Substitutions in a nanobody against a PPOX class F420-dependent oxidoreductase

The target was a PPOX class F420-dependent oxidoreductase from Actinomycetes.

Target sequence: MTATTDEELERLGAATYVSLTTFRRDGRAVATPVWASREADALWVWTEAGSGKVKRLHHDSRVLLAPCDARGRLQGAHVEGTARVSSAPEDLERVTRLHAAKYRLAFHAWRTLGRLVRGLPEYVAVEITLP

Starting nanobody, numbered sequentially along the chain: EVQLVESGGGLVQPGRSLTLSCAASGFDGGPYQTTWYRQAPGKQRELVAFILATYTRYADSVKGRFTISRDNAKNSIYLQMNSLRPEDTALYYCAARDVWEDNPSDDVEYWGQGTQVTVSS

All structures and effects were computed, and none was measured experimentally.

1. The V99Q+W100F change was predicted to hurt binding greatly. In the starting binder, Val99 of CDR3 lay against target Ala29 and Ala31 and shared a backbone hydrogen bond with the latter, while Trp100 rested on target Arg71 and Gly72. The candidate could not be placed reliably on the target, so its contacts offered no explanation. The starting design remained the template.

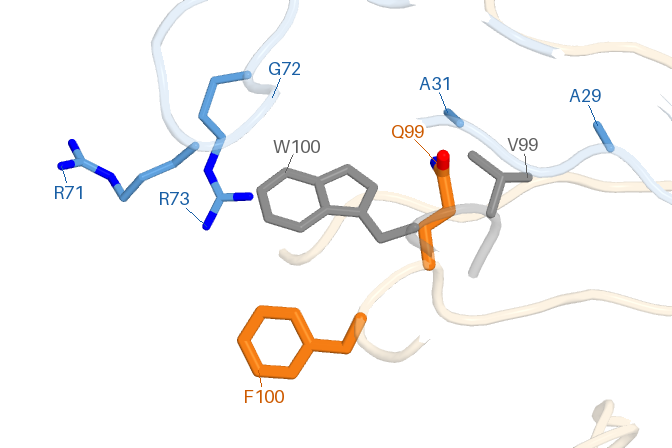
V99Q+W100F overlaid on the template's pose near target Ala29, Ala31, Arg71 and Gly72, with old side chains gray, new ones orange and target residues blue. Only one of the repeated predictions is pictured each time, with dashes for its possible hydrogen bonds; only those that persist from model to model count as bonds in the text.

2. G30D+P31N appeared to improve modelled binding greatly. In CDR1, Gly30 had made no lasting contact, whereas Asp30 packed against target Leu74. Pro31 had grazed that leucine, and Asn31 grazed both it and target Gly72. A closer fit to this target loop may have helped, although the two substitutions were not separated. The candidate became the template.

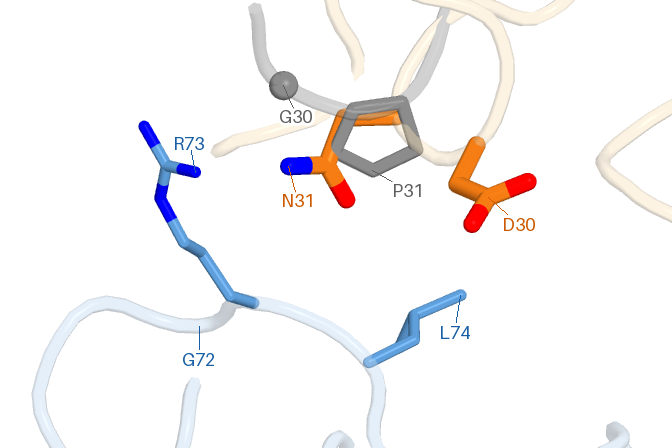
G30D+P31N beside target Gly72, Arg73 and Leu74.

3. Introducing W100N into the binder raised its predicted affinity. In the template, Trp100 had contacted target Ala31, Thr32, Pro33, Arg71 and Gly72, while Asn100 only brushed Ala31 and Gly72. The reduced contact did not explain the gain, though the bulky indole may have fitted poorly between the target's strand and loop. W100N was carried forward.

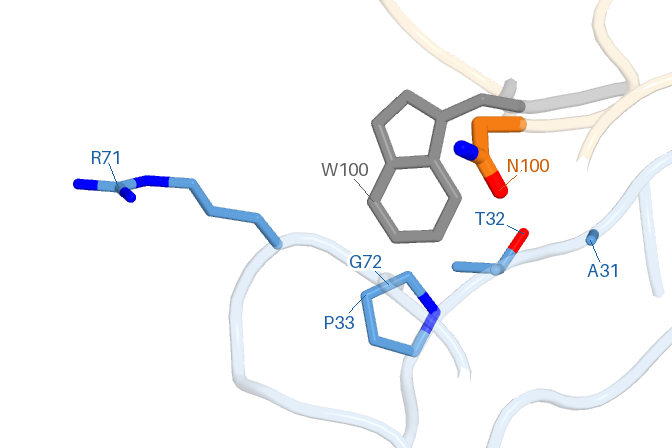
W100N with target Ala31, Thr32, Pro33, Arg71 and Gly72.

4. Against the template, V99A+E109M was predicted to give a poorer binder. Ala99 kept the backbone hydrogen bond to target Ala31 but no longer packed against that residue. Met109 replaced the Glu109 salt bridge to target Arg28 with simple packing, and binder Asp107 took up the charge pairing. Framework Leu47 also lost contact with target Gly27. Either substitution could have been responsible, and neither was kept.

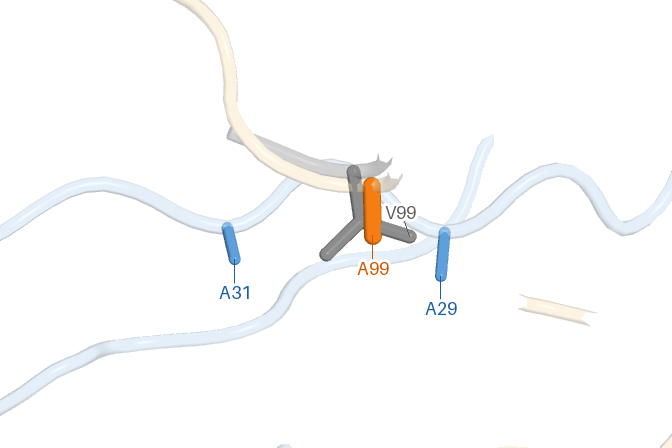
V99A beside target Ala29 and Ala31.

5. The L52G+R57K+R97K+N100S change seemed to hurt computed binding severely. In the template, Arg57 had paired with target Asp60 and lain against Phe23 and Arg62. Binder Arg97 had contacted target Arg28 and hydrogen-bonded to the Ala29 backbone, while Leu52 and Asn100 had touched the target only lightly. With no dependable pose for the candidate, the loss could not be traced, and the template stood.

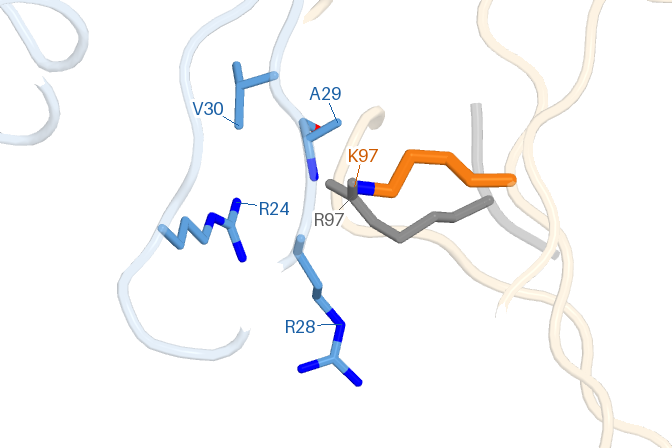
R97K overlaid on the template's pose near target Arg24, Arg28, Ala29 and Val30.

6. V99A+V108I appeared to impair predicted binding greatly. Ala99 again preserved the backbone bond but lost packing against target Ala31, and binder Leu47 again left target Gly27. Neither valine nor isoleucine at binder position 108 held a steady contact, although Asn100 gained a hydrogen bond to the backbone of target Arg71. Valine probably covered the target strand better than alanine, but the contacts did not account for so large a loss. The candidate was discarded.

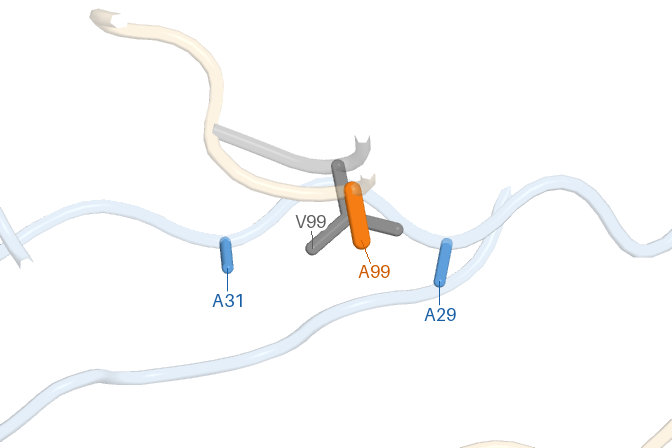
V99A with target Ala29 and Ala31.

7. Introducing F50M+D106G left the predicted affinity about the same. Phe50 in CDR2 had rested on target Phe23, whereas Met50 lay against Gly27 and Arg28. Binder position 106 had no stable contact in either form. Nearby, binder Tyr55 traded target Leu64 and Glu80 for Arg62, while Leu52 and Ala53 reached target Leu64 and His78, respectively. Gains and losses may have cancelled, and the template was retained.

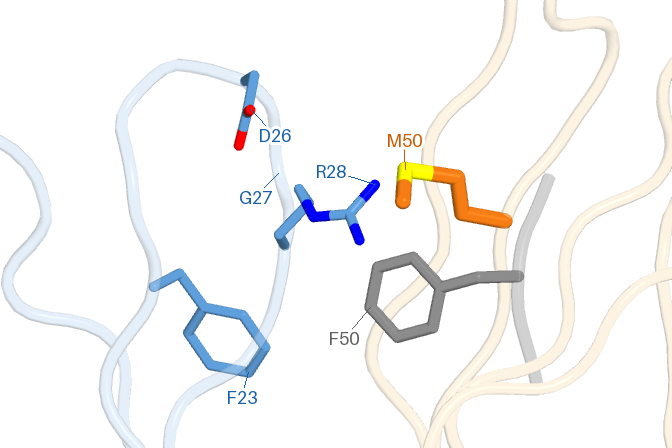
F50M among target Phe23, Asp26, Gly27 and Arg28.

8. Relative to the template, V99M+N100E was predicted to give a much poorer binder. Val99 had fitted against target Ala29 and Ala31, with Asn100 skimming Ala31 and Gly72. Longer side chains may have crowded this stretch, but no trustworthy pose emerged to confirm it. Neither substitution was adopted.

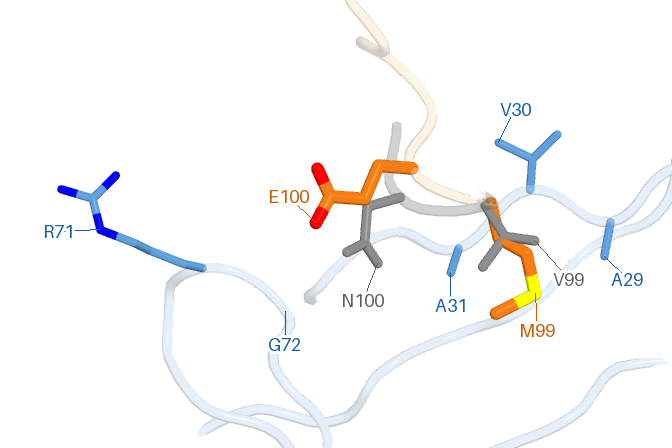
V99M+N100E near target Ala29, Val30, Ala31, Arg71 and Gly72.

9. The E109M change alone seemed to hurt modelled binding. Met109 packed against target Arg28 but could not reproduce the glutamate's salt bridge. In CDR2, Arg57 also lost its contacts with target Asp60 and Arg62, and Tyr55 its contact with target Glu80, so the cost may have been partly indirect. This substitution could thus have accounted for the decline in candidate 4. The template was unchanged.

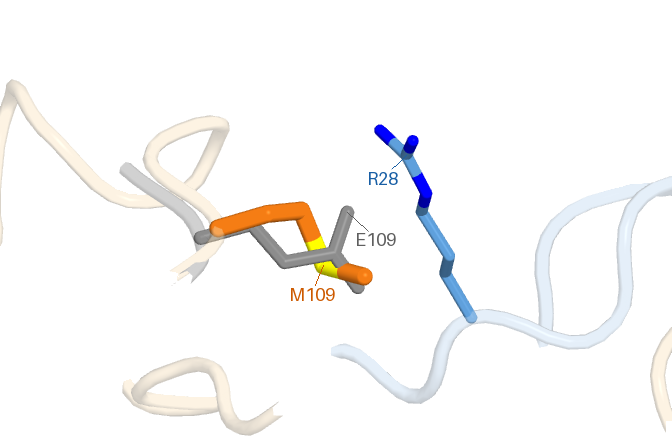
E109M beside target Arg28.

10. R57E+E109D appeared to impair computed binding severely. Glu57 formed a salt bridge with target Arg62 but gave up the contacts that Arg57 had made with target Asp60 and Phe23. Asp109 paired with both target Arg24 and Arg28. The binder shifted, and its Gln33 lost a hydrogen bond to target Gly27 and packing against Arg28 and Ala29. The new charge pairs apparently could not compensate, and the candidate was dropped.

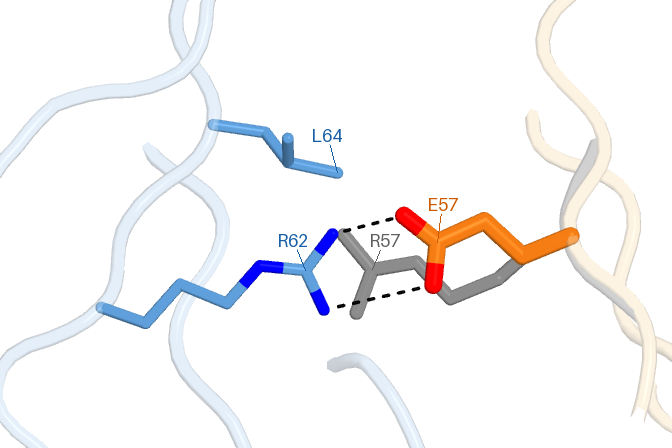
R57E near target Arg62 and Leu64, with the template overlaid on the new pose.

11. Introducing Y55L+R57K sharply lowered the predicted affinity. Leu55 kept the tyrosine's contacts with target Leu64 and Glu80 and added Phe23 and Arg62. Lys57 still paired with target Asp60 but no longer packed against Phe23 or Arg62, while remaining near the latter's positive charge. Binder Glu101 also lost its salt bridge to target Arg56. Flat aromatic and guanidinium groups may have suited this surface better, though their roles were not separated. The template was kept.

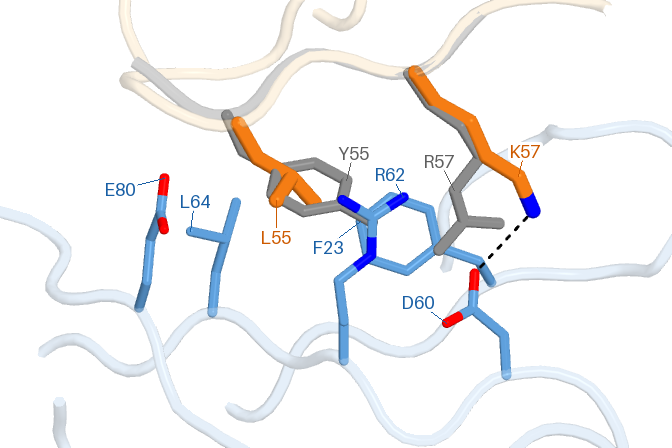
Y55L+R57K near target Phe23, Asp60, Arg62, Leu64 and Glu80, with the template overlaid on the new pose.

12. Against the template, L52I+R97N+D106A+E109I was predicted to give a better binder. Ile52 settled against target Phe23 and Leu64, where Leu52 had made only glancing contacts. Asn97 gave up the hydrogen bond to target Ala29 but removed a positive charge near target Arg24 and Arg28. Ala106 grazed Arg28, and Ile109 packed against it in place of the salt bridge. Elsewhere, binder Asn100 gained a hydrogen bond to the backbone of target Arg71, and Glu101 lost its pairing with target Arg56. Better hydrophobic packing and less repulsion plausibly outweighed the losses, but no single substitution could be credited. All four entered the template.

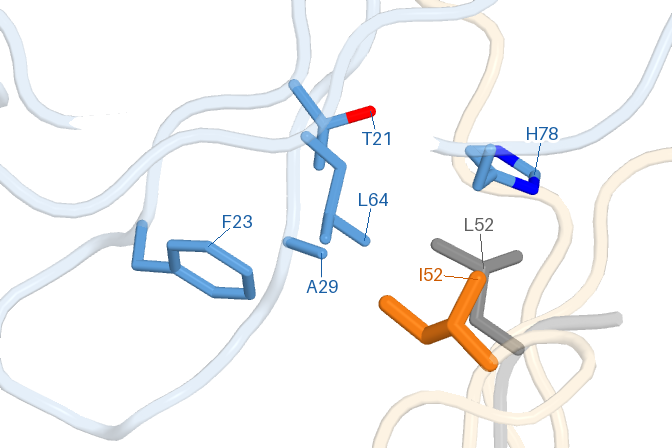
L52I among target Thr21, Phe23, Ala29, Leu64 and His78.

13. The D30N+F50Y+Y55H+R57F change was predicted to hurt binding greatly. Asp30 had lain against target Arg73 and Leu74 and hydrogen-bonded to the Leu74 backbone, whereas Asn30 scarcely reached that leucine. Tyr50 stayed on target Phe23, but His55 exchanged Phe23 for His78. Phe57 lost target Asp60 and Phe23 and only brushed Arg62. Weakening at both CDR1 and CDR2 probably contributed, and the candidate was set aside.

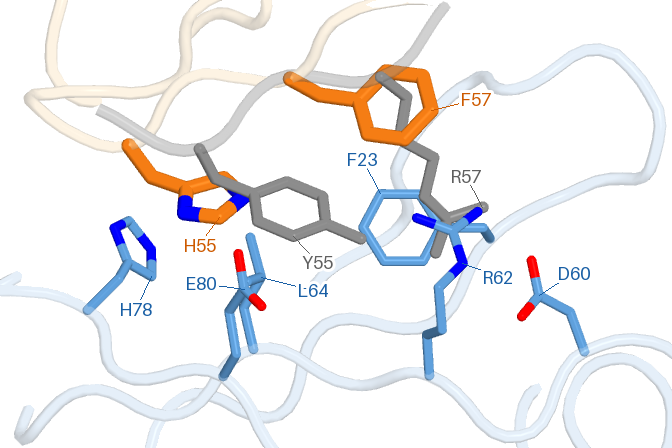
Y55H+R57F with target Phe23, Asp60, Arg62, Leu64, His78 and Glu80.

14. Y55R appeared to impair modelled binding greatly. Tyr55 had spanned target Phe23, Leu64 and Glu80. Arg55 kept only Phe23 of these and lay against the like-charged target Arg62, forming no salt bridge with Glu80. Neighbouring binder Arg57 lost its own packing. Repulsion and poorer coverage of the hydrophobic patch were likely causes, and Tyr55 was retained.

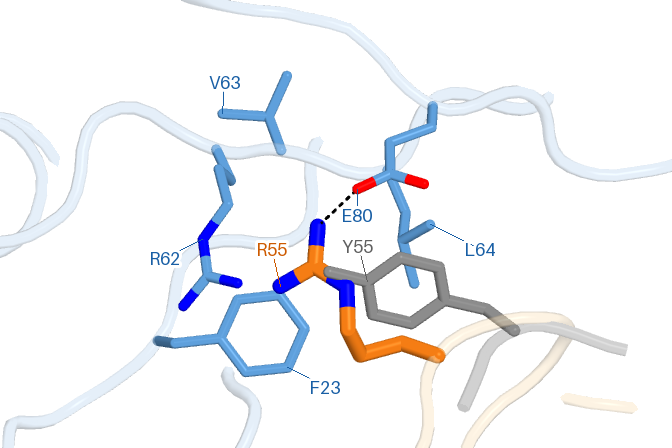
Y55R near target Phe23, Arg62, Leu64 and Glu80.

15. Introducing Q33G sharply lowered the computed affinity. Gln33 in CDR1 had hydrogen-bonded to the backbone of target Gly27 and Ala29 and packed against Arg28 and Ala29. Gly33 held no steady contact, the binder shifted, and its Arg57 parted from target Asp60. The glutamine side chain therefore seemed to anchor the pose, and the template stood.

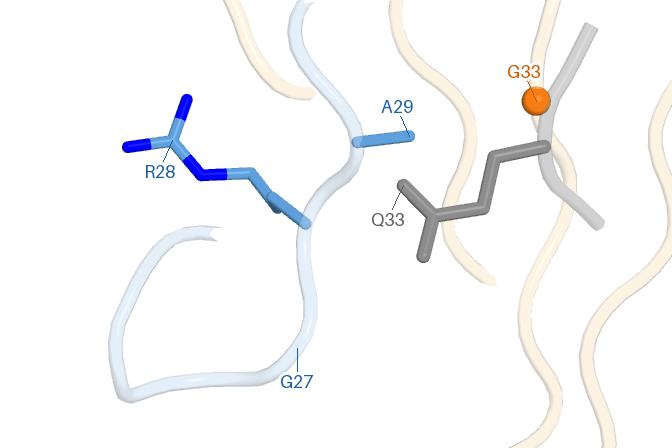
Q33G beside target Gly27, Arg28 and Ala29.

The best design was candidate 12, which carried G30D+P31N+L52I+R97N+W100N+D106A+E109I. It was predicted to bind far better than the starting nanobody, with a confidently modelled interface.

Final sequence: EVQLVESGGGLVQPGRSLTLSCAASGFDGDNYQTTWYRQAPGKQRELVAFIIATYTRYADSVKGRFTISRDNAKNSIYLQMNSLRPEDTALYYCAANDVNEDNPSADVIYWGQGTQVTVSS

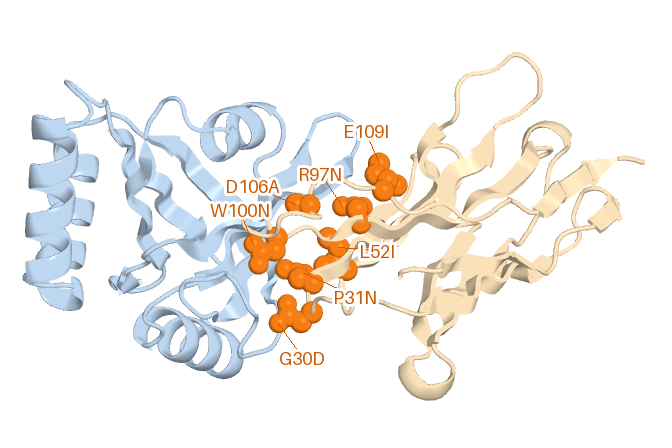
The final complex, with the target pale blue, the binder pale orange and side chains differing from the start as orange spheres.

Overall, the predictions favored a binder that gripped the target strand from Gly27 to Thr32, using side-chain hydrogen bonds from Gln33 and backbone pairing from the compact Val99 and from Glu101. They favored hydrophobic or aromatic side chains at binder positions 50, 52 and 55 around target Phe23 and Leu64, together with Arg57, which both packed there and paired with target Asp60. Beside the target loop from Arg71 to Leu74, they preferred small polar residues: Asp30 with Asn31, and asparagine over tryptophan at 100. Near target Arg28, a hydrophobic residue at 109 was favored only as isoleucine within a set that also removed binder Arg97. The predictions argued against glycine at 33, arginine at 55 and methionine alone at 109. Every candidate that replaced Arg57 or Val99 also fared worse, although each carried other substitutions.